Editing a nanobody against an archaeal DUF59 protein

The target, a DUF59 domain-containing protein from Archaea: MPASGMADRRLDKIRRRVATALSSWNDPHGHGPVTKTGALKGVDVDSNGEVKIAFTPSRPHCPCCLLDLAKMRKTLLQQKRVESVHIEVIGVLESSRWTKVINQ

The starting nanobody: EVQLQASGGGLVQAGGSLRLSCAASGSVVVFGTMAWYRQSPGKERELVAKSTFSSTKYADSVKGRFTISNDAAKNTVDLQMNSLKPEDTAVYYCNALLLVPDGGDPDWEDVWGQGTQVTVSS

The two are predicted to dock like this:
Amino acid sequence: MPASGMADRRLDKIRRRVATALSSWNDPHGHGPVTKTGALKGVDVDSNGEVKIAFTPSRPHCPCCLLDLAKMRKTLLQQKRVESVHIEVIGVLESSRWTKVINQ
Amino acid sequence: EVQLQASGGGLVQAGGSLRLSCAASGSVVVFGTMAWYRQSPGKERELVAKSTFSSTKYADSVKGRFTISNDAAKNTVDLQMNSLKPEDTAVYYCNALLLVPDGGDPDWEDVWGQGTQVTVSS
Repeated sequence: MPASGMADRRLDKIRRRVATALSSWNDPHGHGPVTKTGALKGVDVDSNGEVKIAFTPSRPHCPCCLLDLAKMRKTLLQQKRVESVHIEVIGVLESSRWTKVINQ
Repeated sequence: EVQLQASGGGLVQAGGSLRLSCAASGSVVVFGTMAWYRQSPGKERELVAKSTFSSTKYADSVKGRFTISNDAAKNTVDLQMNSLKPEDTAVYYCNALLLVPDGGDPDWEDVWGQGTQVTVSS
């Protein structure tokens, strides 16, 4: 669907910035960009700049994975027109607790 | 190259049910927005249901009868259609906004599946 309005054009730009940031974000254990590992399950970006991400860490017992997600969230928040970022950790033990910690 | 495959259409009597399924194939993909549209002859394509991993939205004409659901393990988006009416007769198309990491600059792509015919007889 073509972008035809100002809101659509703004949303497209936010999407591109988020895509670029995620595609250049390497897994902390050397498996390459998170967009290619299967760990990144979903990304929702709206026209208000609210970004929501579903993510399954490769090593749920390793704090470095979850610290890396906290850094990813902060990096995404620095993108122009991004107003909020929520990373939902799914498919691992203690997902709810890690989701709460990452999004502080 | 990523393709969407829609399935599950067919002929059903009014009051019946069908379940449509939309699956992505090809390389590893990241789902953004997933949707089902429909088109009756002589009419414009209309949104039926739209989903992200965290939210859903339905056309007023299908609320309470249709349910969109996501299966992250199977990378599918399903549309359960209950209490079908002859007015629901259409070609149904699945659509997804995908982040495709292969090829060139990674960016969002708006991908459409082939249509699947749903026919509801009285």

The site spans the target's helical Arg15, Ala19 and Ser23, loop residues Thr35, Lys36 and Leu40, and strand stretches Gly42 to Asp44 and Lys52 to Ala54. At the outset, the binder's CDR1 lies by Leu40 to Val43, CDR2 covers the strands, and CDR3 reaches the helical face and Thr35. Numbering runs sequentially along each chain, without an antibody scheme.

All structures and binding outcomes here are computed predictions, not assay results. Each step edits the incumbent, the best binder so far, and is judged against it.

1. Does G32R + T33L + L97Y bring about stronger predicted binding than the starting design's? No, predicted binding weakens sharply. Originally, binder Gly32 in CDR1 grazes target Val43, binder Thr33 has no stable partner, and Leu97 in CDR3 rests against target Arg15. The variant cannot be placed reliably. Larger side chains may crowd the interface, but no single edit can be blamed.

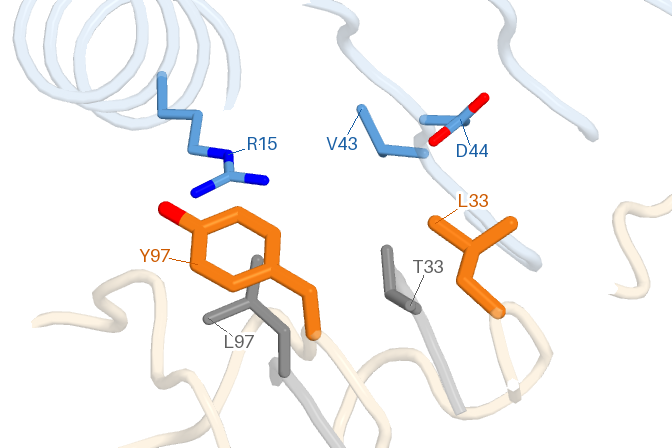
L97Y and T33L near target Arg15, Val43 and Asp44, with old side chains gray, new ones orange and target residues blue. In every panel, a dashed line is a polar contact in that particular model; the discussion ignores those that don't recur across predictions.

2. What is the expected binding outcome of V28W + F53Y + W108E? Probably greatly diminished binding. Binder Val28 is peripheral, but Phe53 in CDR2 covers target Gly42 and Lys52 to Ala54, while Trp108 in CDR3 meets target Val43 and hydrogen-bonds to the Arg15 backbone. No dependable pose emerges. Glutamate might suit a nearby arginine, yet it cannot replace tryptophan's broad nonpolar surface.

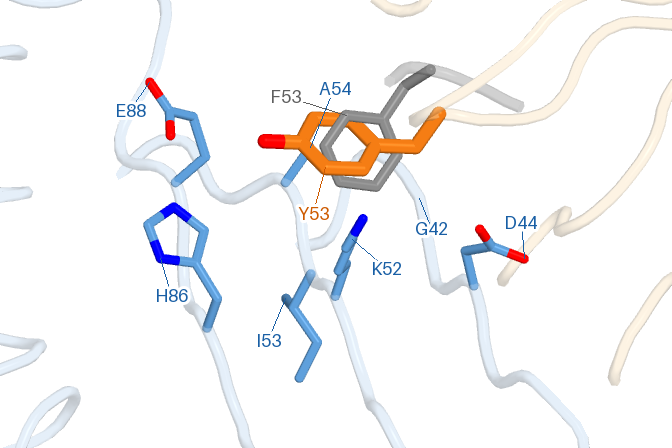
F53Y beside target Gly42, Lys52, Ile53 and Ala54.

3. Is S54D likely to make the binder stickier toward the target? No, likely less sticky. Binder Ser54 in CDR2 only brushes target Asp44 and Lys52. Aspartate forms a salt bridge with that lysine, but binder Thr52 loses its hydrogen bond to target Asp44. Placing an acid near another acid may cost more than the bridge returns.

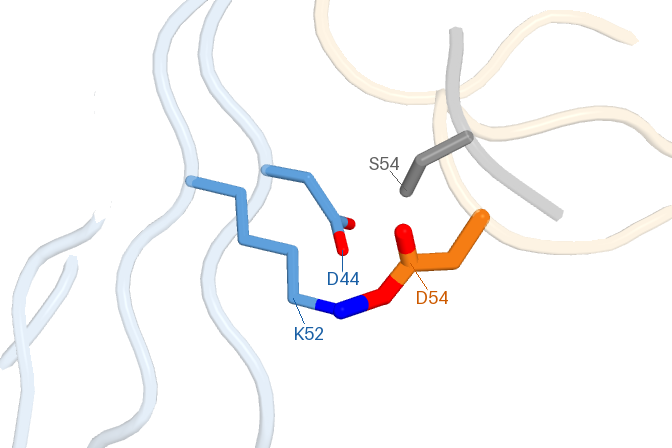
S54D with target Asp44 and Lys52.

4. With F31I + G32Y + S55H, is the binder predicted to become less sticky? Yes, much less sticky. In the incumbent, binder Phe31 shares a backbone hydrogen bond with target Val43, while binder Gly32 and Ser55 skim target Val43 and Asp44, respectively. The variant's placement is uncertain. A bulky ring replacing glycine could obstruct the backbone's close approach, though that edit is not isolated.

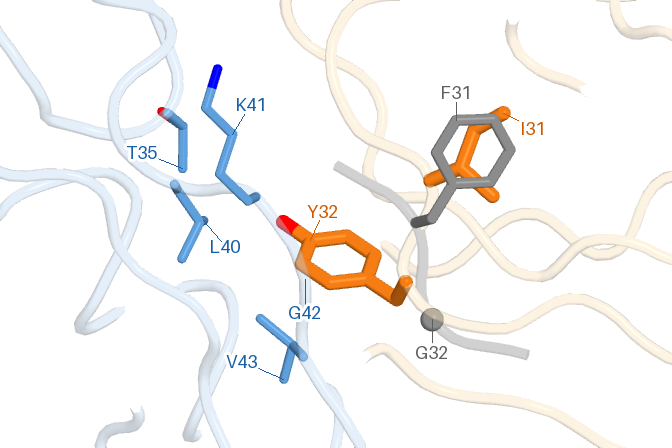
G32Y and F31I alongside target Leu40 to Val43.

5. Does V28T + V30Y + F53V strengthen predicted binding? No, it weakens considerably. Binder Thr28 stays marginal. Tyr30 hydrogen-bonds to the backbone of target Thr35 and Gly38 but gives up valine's contact with target Gly42 and Val43. Binder Val53 no longer reaches target Lys52 to Ala54, and the hydrogen bond to target Asp44 disappears. The new polar bonds apparently cannot offset these losses.

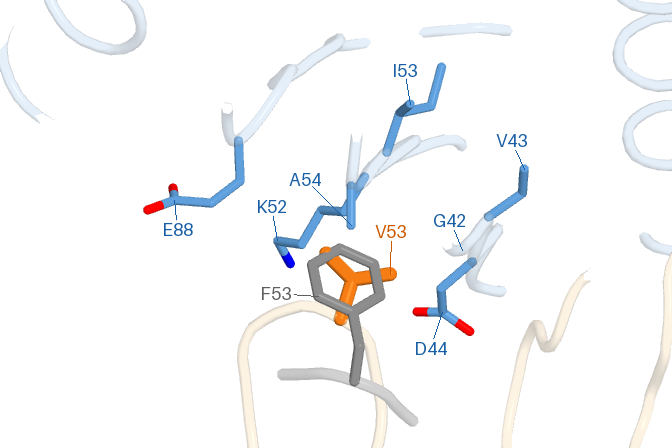
F53V among target Gly42 to Asp44 and Lys52 to Ala54.

6. What binding outcome is expected from P101D? Probably improved binding. Binder Pro101 in CDR3 leans against target Thr35 and Lys36. Aspartate keeps that contact and adds a hydrogen bond to the threonine, which proline's side chain cannot make; its charge may also suit the lysine. Binder Val28 now meets target Lys36, and binder Pro106 meets target Ala19. This variant becomes the incumbent.

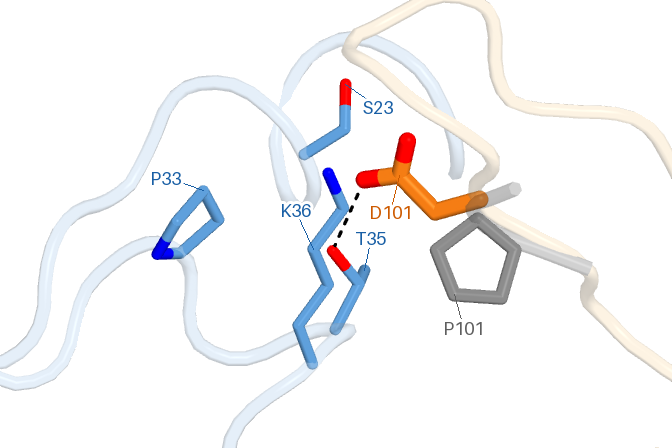
P101D next to target Thr35 and Lys36.

7. Is V30I + S54R + P106Y likely to make the binder stickier? No, likely far less sticky. Binder Ile30 trades target Leu40 for Val43, binder Arg54 forms a salt bridge with target Glu88, and binder Tyr106 leaves target Ala19 and hydrogen-bonds to Thr35. However, binder Phe31 and Thr52 lose their hydrogen bonds to target Val43 and Asp44, suggesting a poorer fit along that strand.

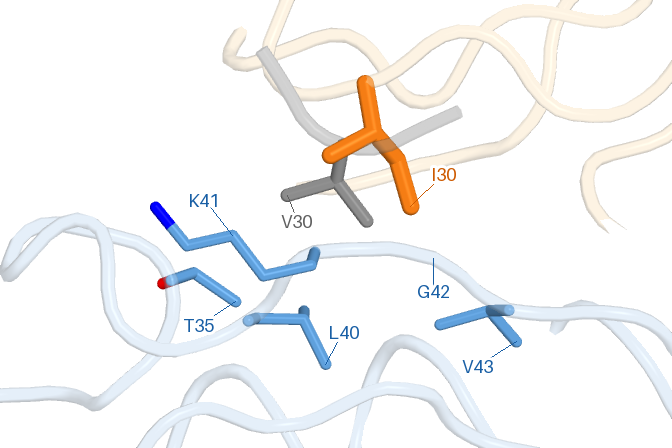
V30I against target Leu40 to Val43.

8. Does T33D + D101H + W108D leave the binder less sticky in the prediction? Yes, far less. Binder Thr33 has no consistent contact to lose, but the other edits remove the aspartate bonded to target Thr35 and the tryptophan covering target Arg15, Ala19 and Val43. No trustworthy complex results. A small acid is plausibly a poor substitute on that partly nonpolar patch.

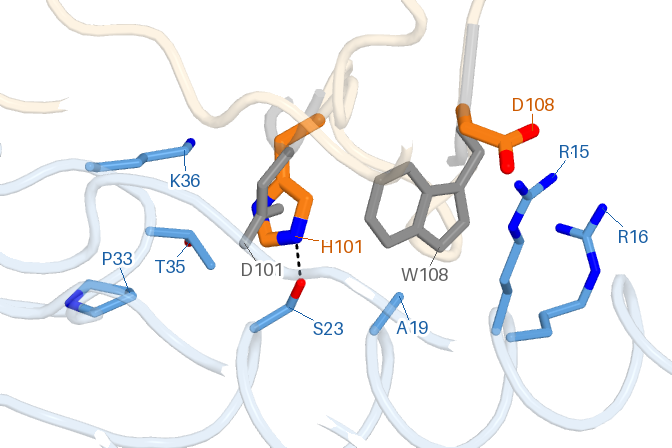
D101H and W108D with target Arg15, Ala19, Thr35 and Lys36.

9. Does V29Y + F31P + L99P yield stronger modelled binding? No, it falls steeply. Before the edits, binder Val29 grazes target Leu40, binder Phe31 bonds to the target's Val43 backbone, and binder Leu99 rests on target Ala19. Afterward, the pose is unresolved. Proline restricts the backbone and lacks an amide hydrogen, so it may distort either loop.

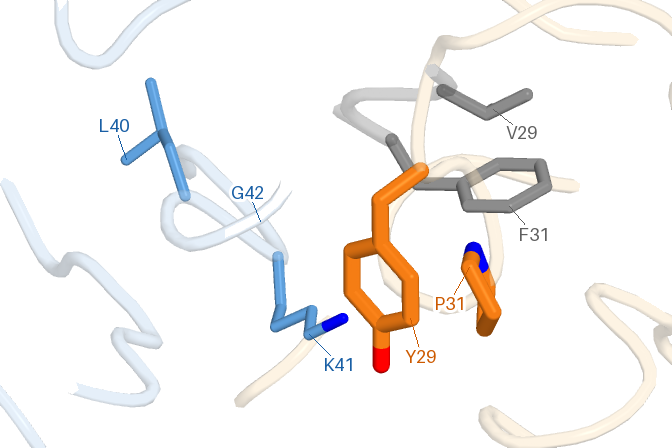
F31P and V29Y near target Leu40 to Gly42, with the variant laid onto the earlier design's pose.

10. What is the expected effect of S54F + L97W + W108F? Probably improved binding. Where serine made little contact, binder Phe54 spreads across target Asp44, Lys52, Ile53, Ala54 and Glu88. Binder Trp97 extends beyond target Arg15 to Val43 and Val45. Binder Phe108 gives up target Arg15 but keeps Ala19 and Val43 and gains Leu40. The binder repositions, bringing its Phe53 to target Ile90 and losing its Phe31 backbone bond. Broader nonpolar contact may explain the gain, and the edits advance together into the incumbent.

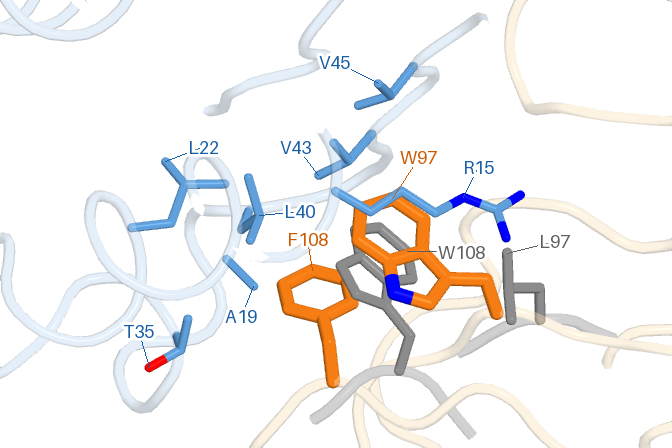
W108F and L97W among target Arg15, Ala19, Leu40, Val43 and Val45.

11. Is V30A + T33S + D107Y likely to increase stickiness? No, it likely drops a great deal. Binder Ala30 loses valine's hold on target Leu40 and Gly42, although binder Ser33 gains a hydrogen bond to target Arg15. Binder Tyr107 finds no lasting partner where aspartate brushed target Ser23. Lost nonpolar contact and lost negative charge near a basic helix could both contribute.

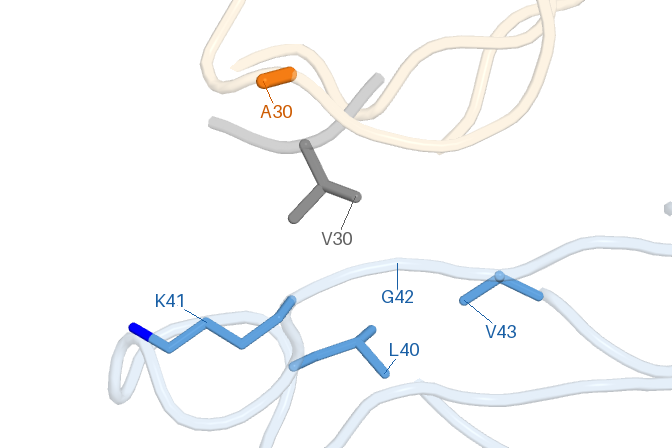
V30A facing target Leu40 to Val43.

12. With V30L + F53N + L99T, should the binder become less sticky? Yes, it is predicted to be much less sticky. Binder Leu30 keeps target Leu40 and swaps Gly42 for Lys41. Binder Asn53 retains target Ala54 but loses Gly42 and Ile90, while binder Thr99 lets go of target Thr35. Smaller, more polar side chains seem to leave these surfaces poorly covered.

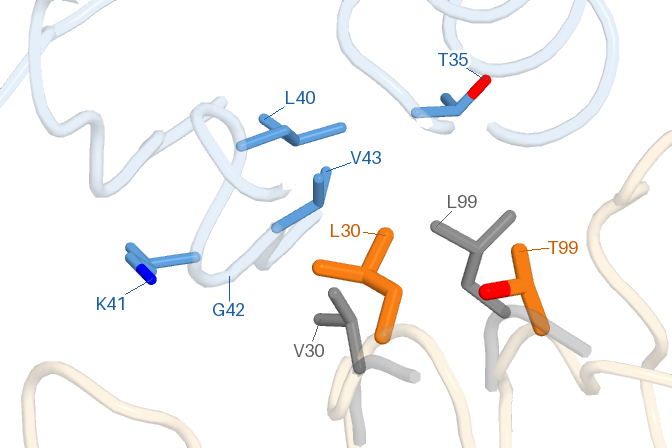
V30L and L99T with target Thr35 and Leu40 to Val43.

13. Does V30A alone bring stronger predicted binding? No, it weakens. This time binder Ala30 still touches target Leu40 and Gly42, but the binder resettles. Its Phe31 gains backbone hydrogen bonds to target Lys41 and Val43, while its Trp97 leaves target Val43 and Val45 and its Thr52 releases target Asp44. Valine's bulk may help maintain the incumbent's arrangement.

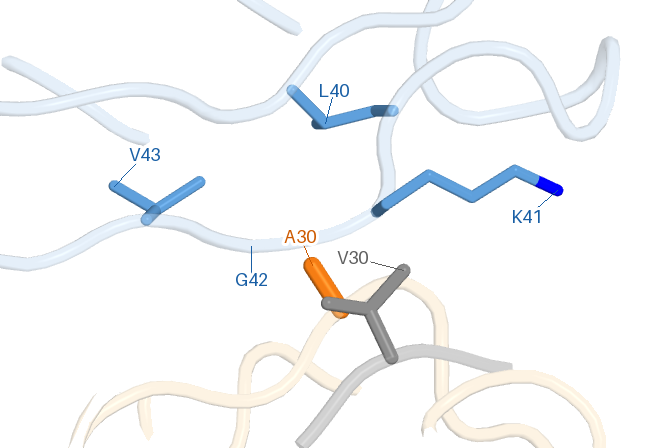
V30A beside target Leu40 and Gly42.

14. What is the expected binding outcome of G32S? Probably diminished binding. Binder Ser32 turns glycine's glancing contact into a hydrogen bond with the target's Val43 backbone, and binder Asp101 gains a salt bridge to target Lys36. Yet the binder moves, again losing the Trp97 contacts with target Val43 and Val45 and the bond to target Asp44. In this setting, those losses appear to dominate.

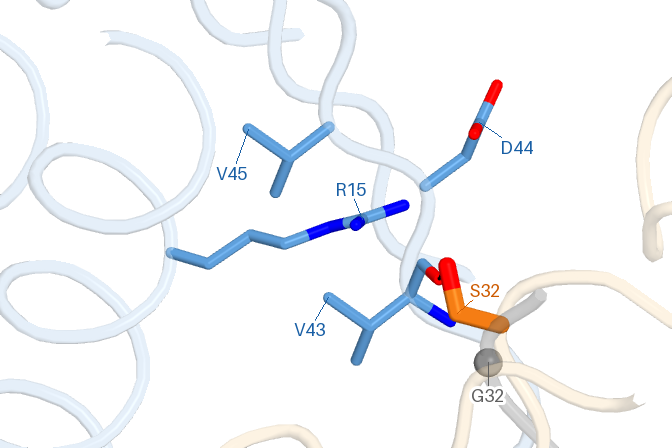
G32S near target Arg15 and Val43 to Val45.

15. Is G32P + S55P + F108L likely to make a stickier binder? No, likely a far less sticky one. Binder Gly32 and Ser55 only skirt target Val43 and Asp44, whereas binder Phe108 covers target Ala19, Leu40 and Val43. The variant has no reliable placement. Prolines may misshape CDR1 and CDR2, and leucine offers less surface than the ring.

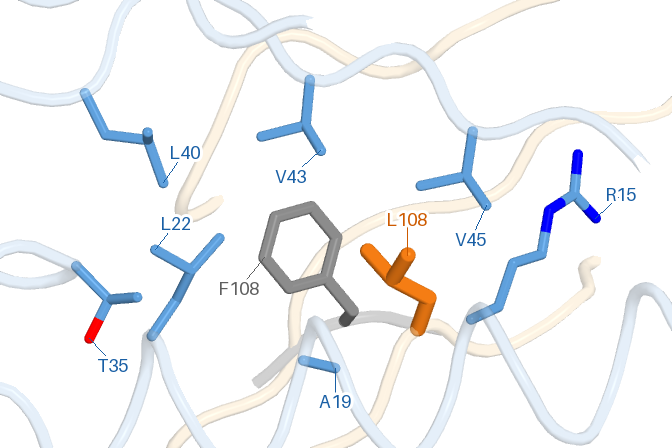
F108L near target Ala19, Leu40 and Val43, with the variant laid onto the earlier design's pose.

16. Does F54Y make the binder less sticky in the model? Yes, less sticky. Binder Tyr54 keeps target Asp44 and Lys52 but loses Ile53, Ala54 and Glu88. Neighbouring binder Phe53 gains target Lys52 and Ile53 while leaving Ile90. Only a hydroxyl has been added, so its bulk or need for a polar partner probably keeps the ring from settling as before.

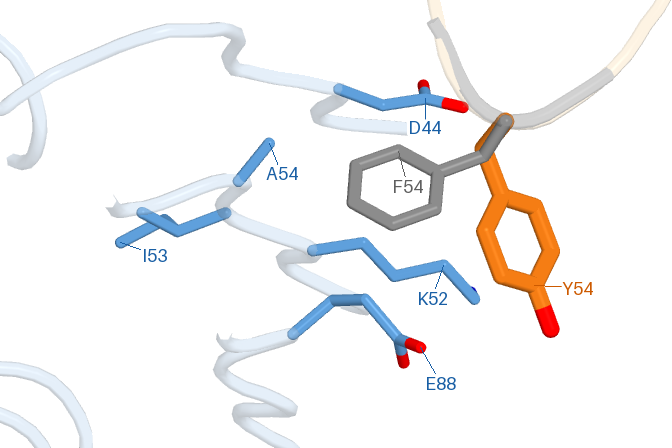
F54Y over target Asp44, Lys52, Ile53, Ala54 and Glu88.

17. Does G32S + W97L + P106V bring about stronger predicted binding? Yes, stronger binding is predicted, making this the incumbent. Binder Ser32 bonds to the target's Val43 backbone, the restored Leu97 touches only target Arg15, and binder Val106 meets target Ser23 instead of Thr35 and Lys36. As the binder reorients, its Leu99 regains target Ala19, while its Thr52 and Phe54 leave target Asp44. Since G32S alone was unfavorable, context matters: leucine may accommodate serine better than tryptophan does, though P106V could also be responsible.

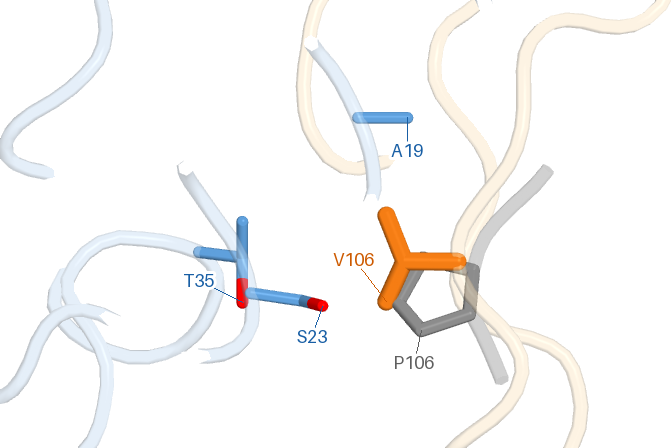
P106V near target Ala19, Ser23 and Thr35, with the old binder laid onto the new pose.

18. What is expected from S32Y + L97F + F108W? Probably much diminished binding. Binder Tyr32 touches target Val43 without serine's hydrogen bond, and binder Phe97 reaches only target Arg15, as leucine did. Binder Trp108 keeps target Arg15 but loses Ala19 and Val43. Binder Asp105 loses its salt bridge to target Arg16, and binder Asp107 its close contact there. Together, the larger rings may crowd CDR3 out of position.

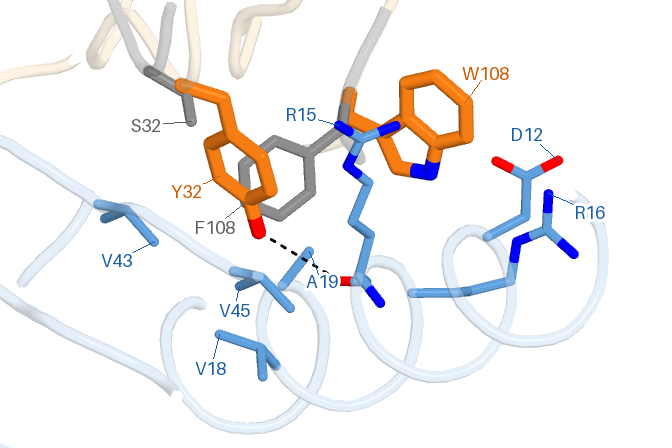
F108W and S32Y with target Arg15, Arg16, Ala19 and Val43.

19. Is V29F + F54L + L97T likely to make the binder stickier? No, likely less sticky. Binder Phe29 loses valine's contact with target Thr35. Binder Leu54 keeps target Lys52 and Glu88 but misses Ile53 and Ala54, and binder Thr97 scarcely reaches target Arg15. Binder Phe31 regains its backbone bond to target Val43, apparently too little to compensate for the reduced side-chain contact.

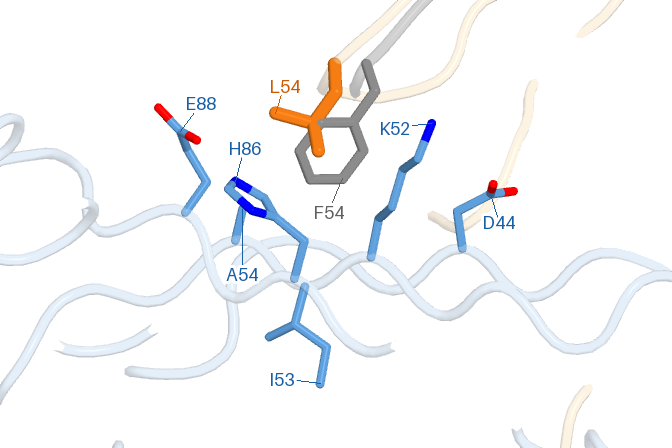
F54L by target Lys52, Ile53, Ala54 and Glu88.

The overall best design comes from step 17 and carries G32S + S54F + P101D + P106V + W108F, with Leu97 back as it began. It is predicted to bind far better than the start, through a confidently modelled interface.

Its sequence: EVQLQASGGGLVQAGGSLRLSCAASGSVVVFSTMAWYRQSPGKERELVAKSTFFSTKYADSVKGRFTISNDAAKNTVDLQMNSLKPEDTAVYYCNALLLVDDGGDVDFEDVWGQGTQVTVSS

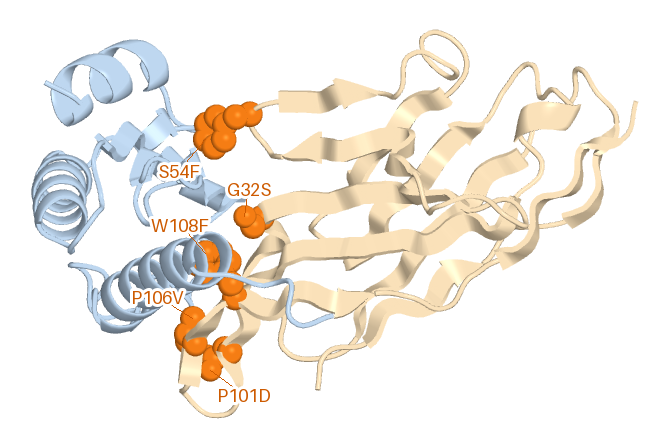
The whole final complex, with the target pale blue, the binder pale orange and side chains that differ from the start as orange spheres.

What does this target want from a binder? On its strands, the predictions favor phenylalanines at binder positions 53 and 54, together covering target Lys41, Lys52 to Ala54, Glu88 and Ile90. On its helical face, they favor binder Leu97, Leu99, Val106 and Phe108, a nonpolar surface against target Arg15, Ala19, Ser23 and nearby Val43. Acids suit the flanking positive charges: binder Asp101 pairs with target Lys36, and binder Asp105 and Asp107 with target Arg16. Of the retained edits, only P101D shows a predicted benefit on its own.

In CDR1, the predictions favor valines at 29 and 30, against target Thr35 and Lys41, and a small residue at 32, where serine bonds to the target's Val43 backbone but is favored only with accompanying CDR3 edits. They argue against aspartate or tyrosine at binder position 54 and alanine at 30. Less certainly, since the edits came in groups, they disfavor bulk at 32, replacing Phe53, acids at 108 and new loop prolines. An added hydrogen bond or salt bridge does not ensure better predicted binding when the surrounding fit suffers.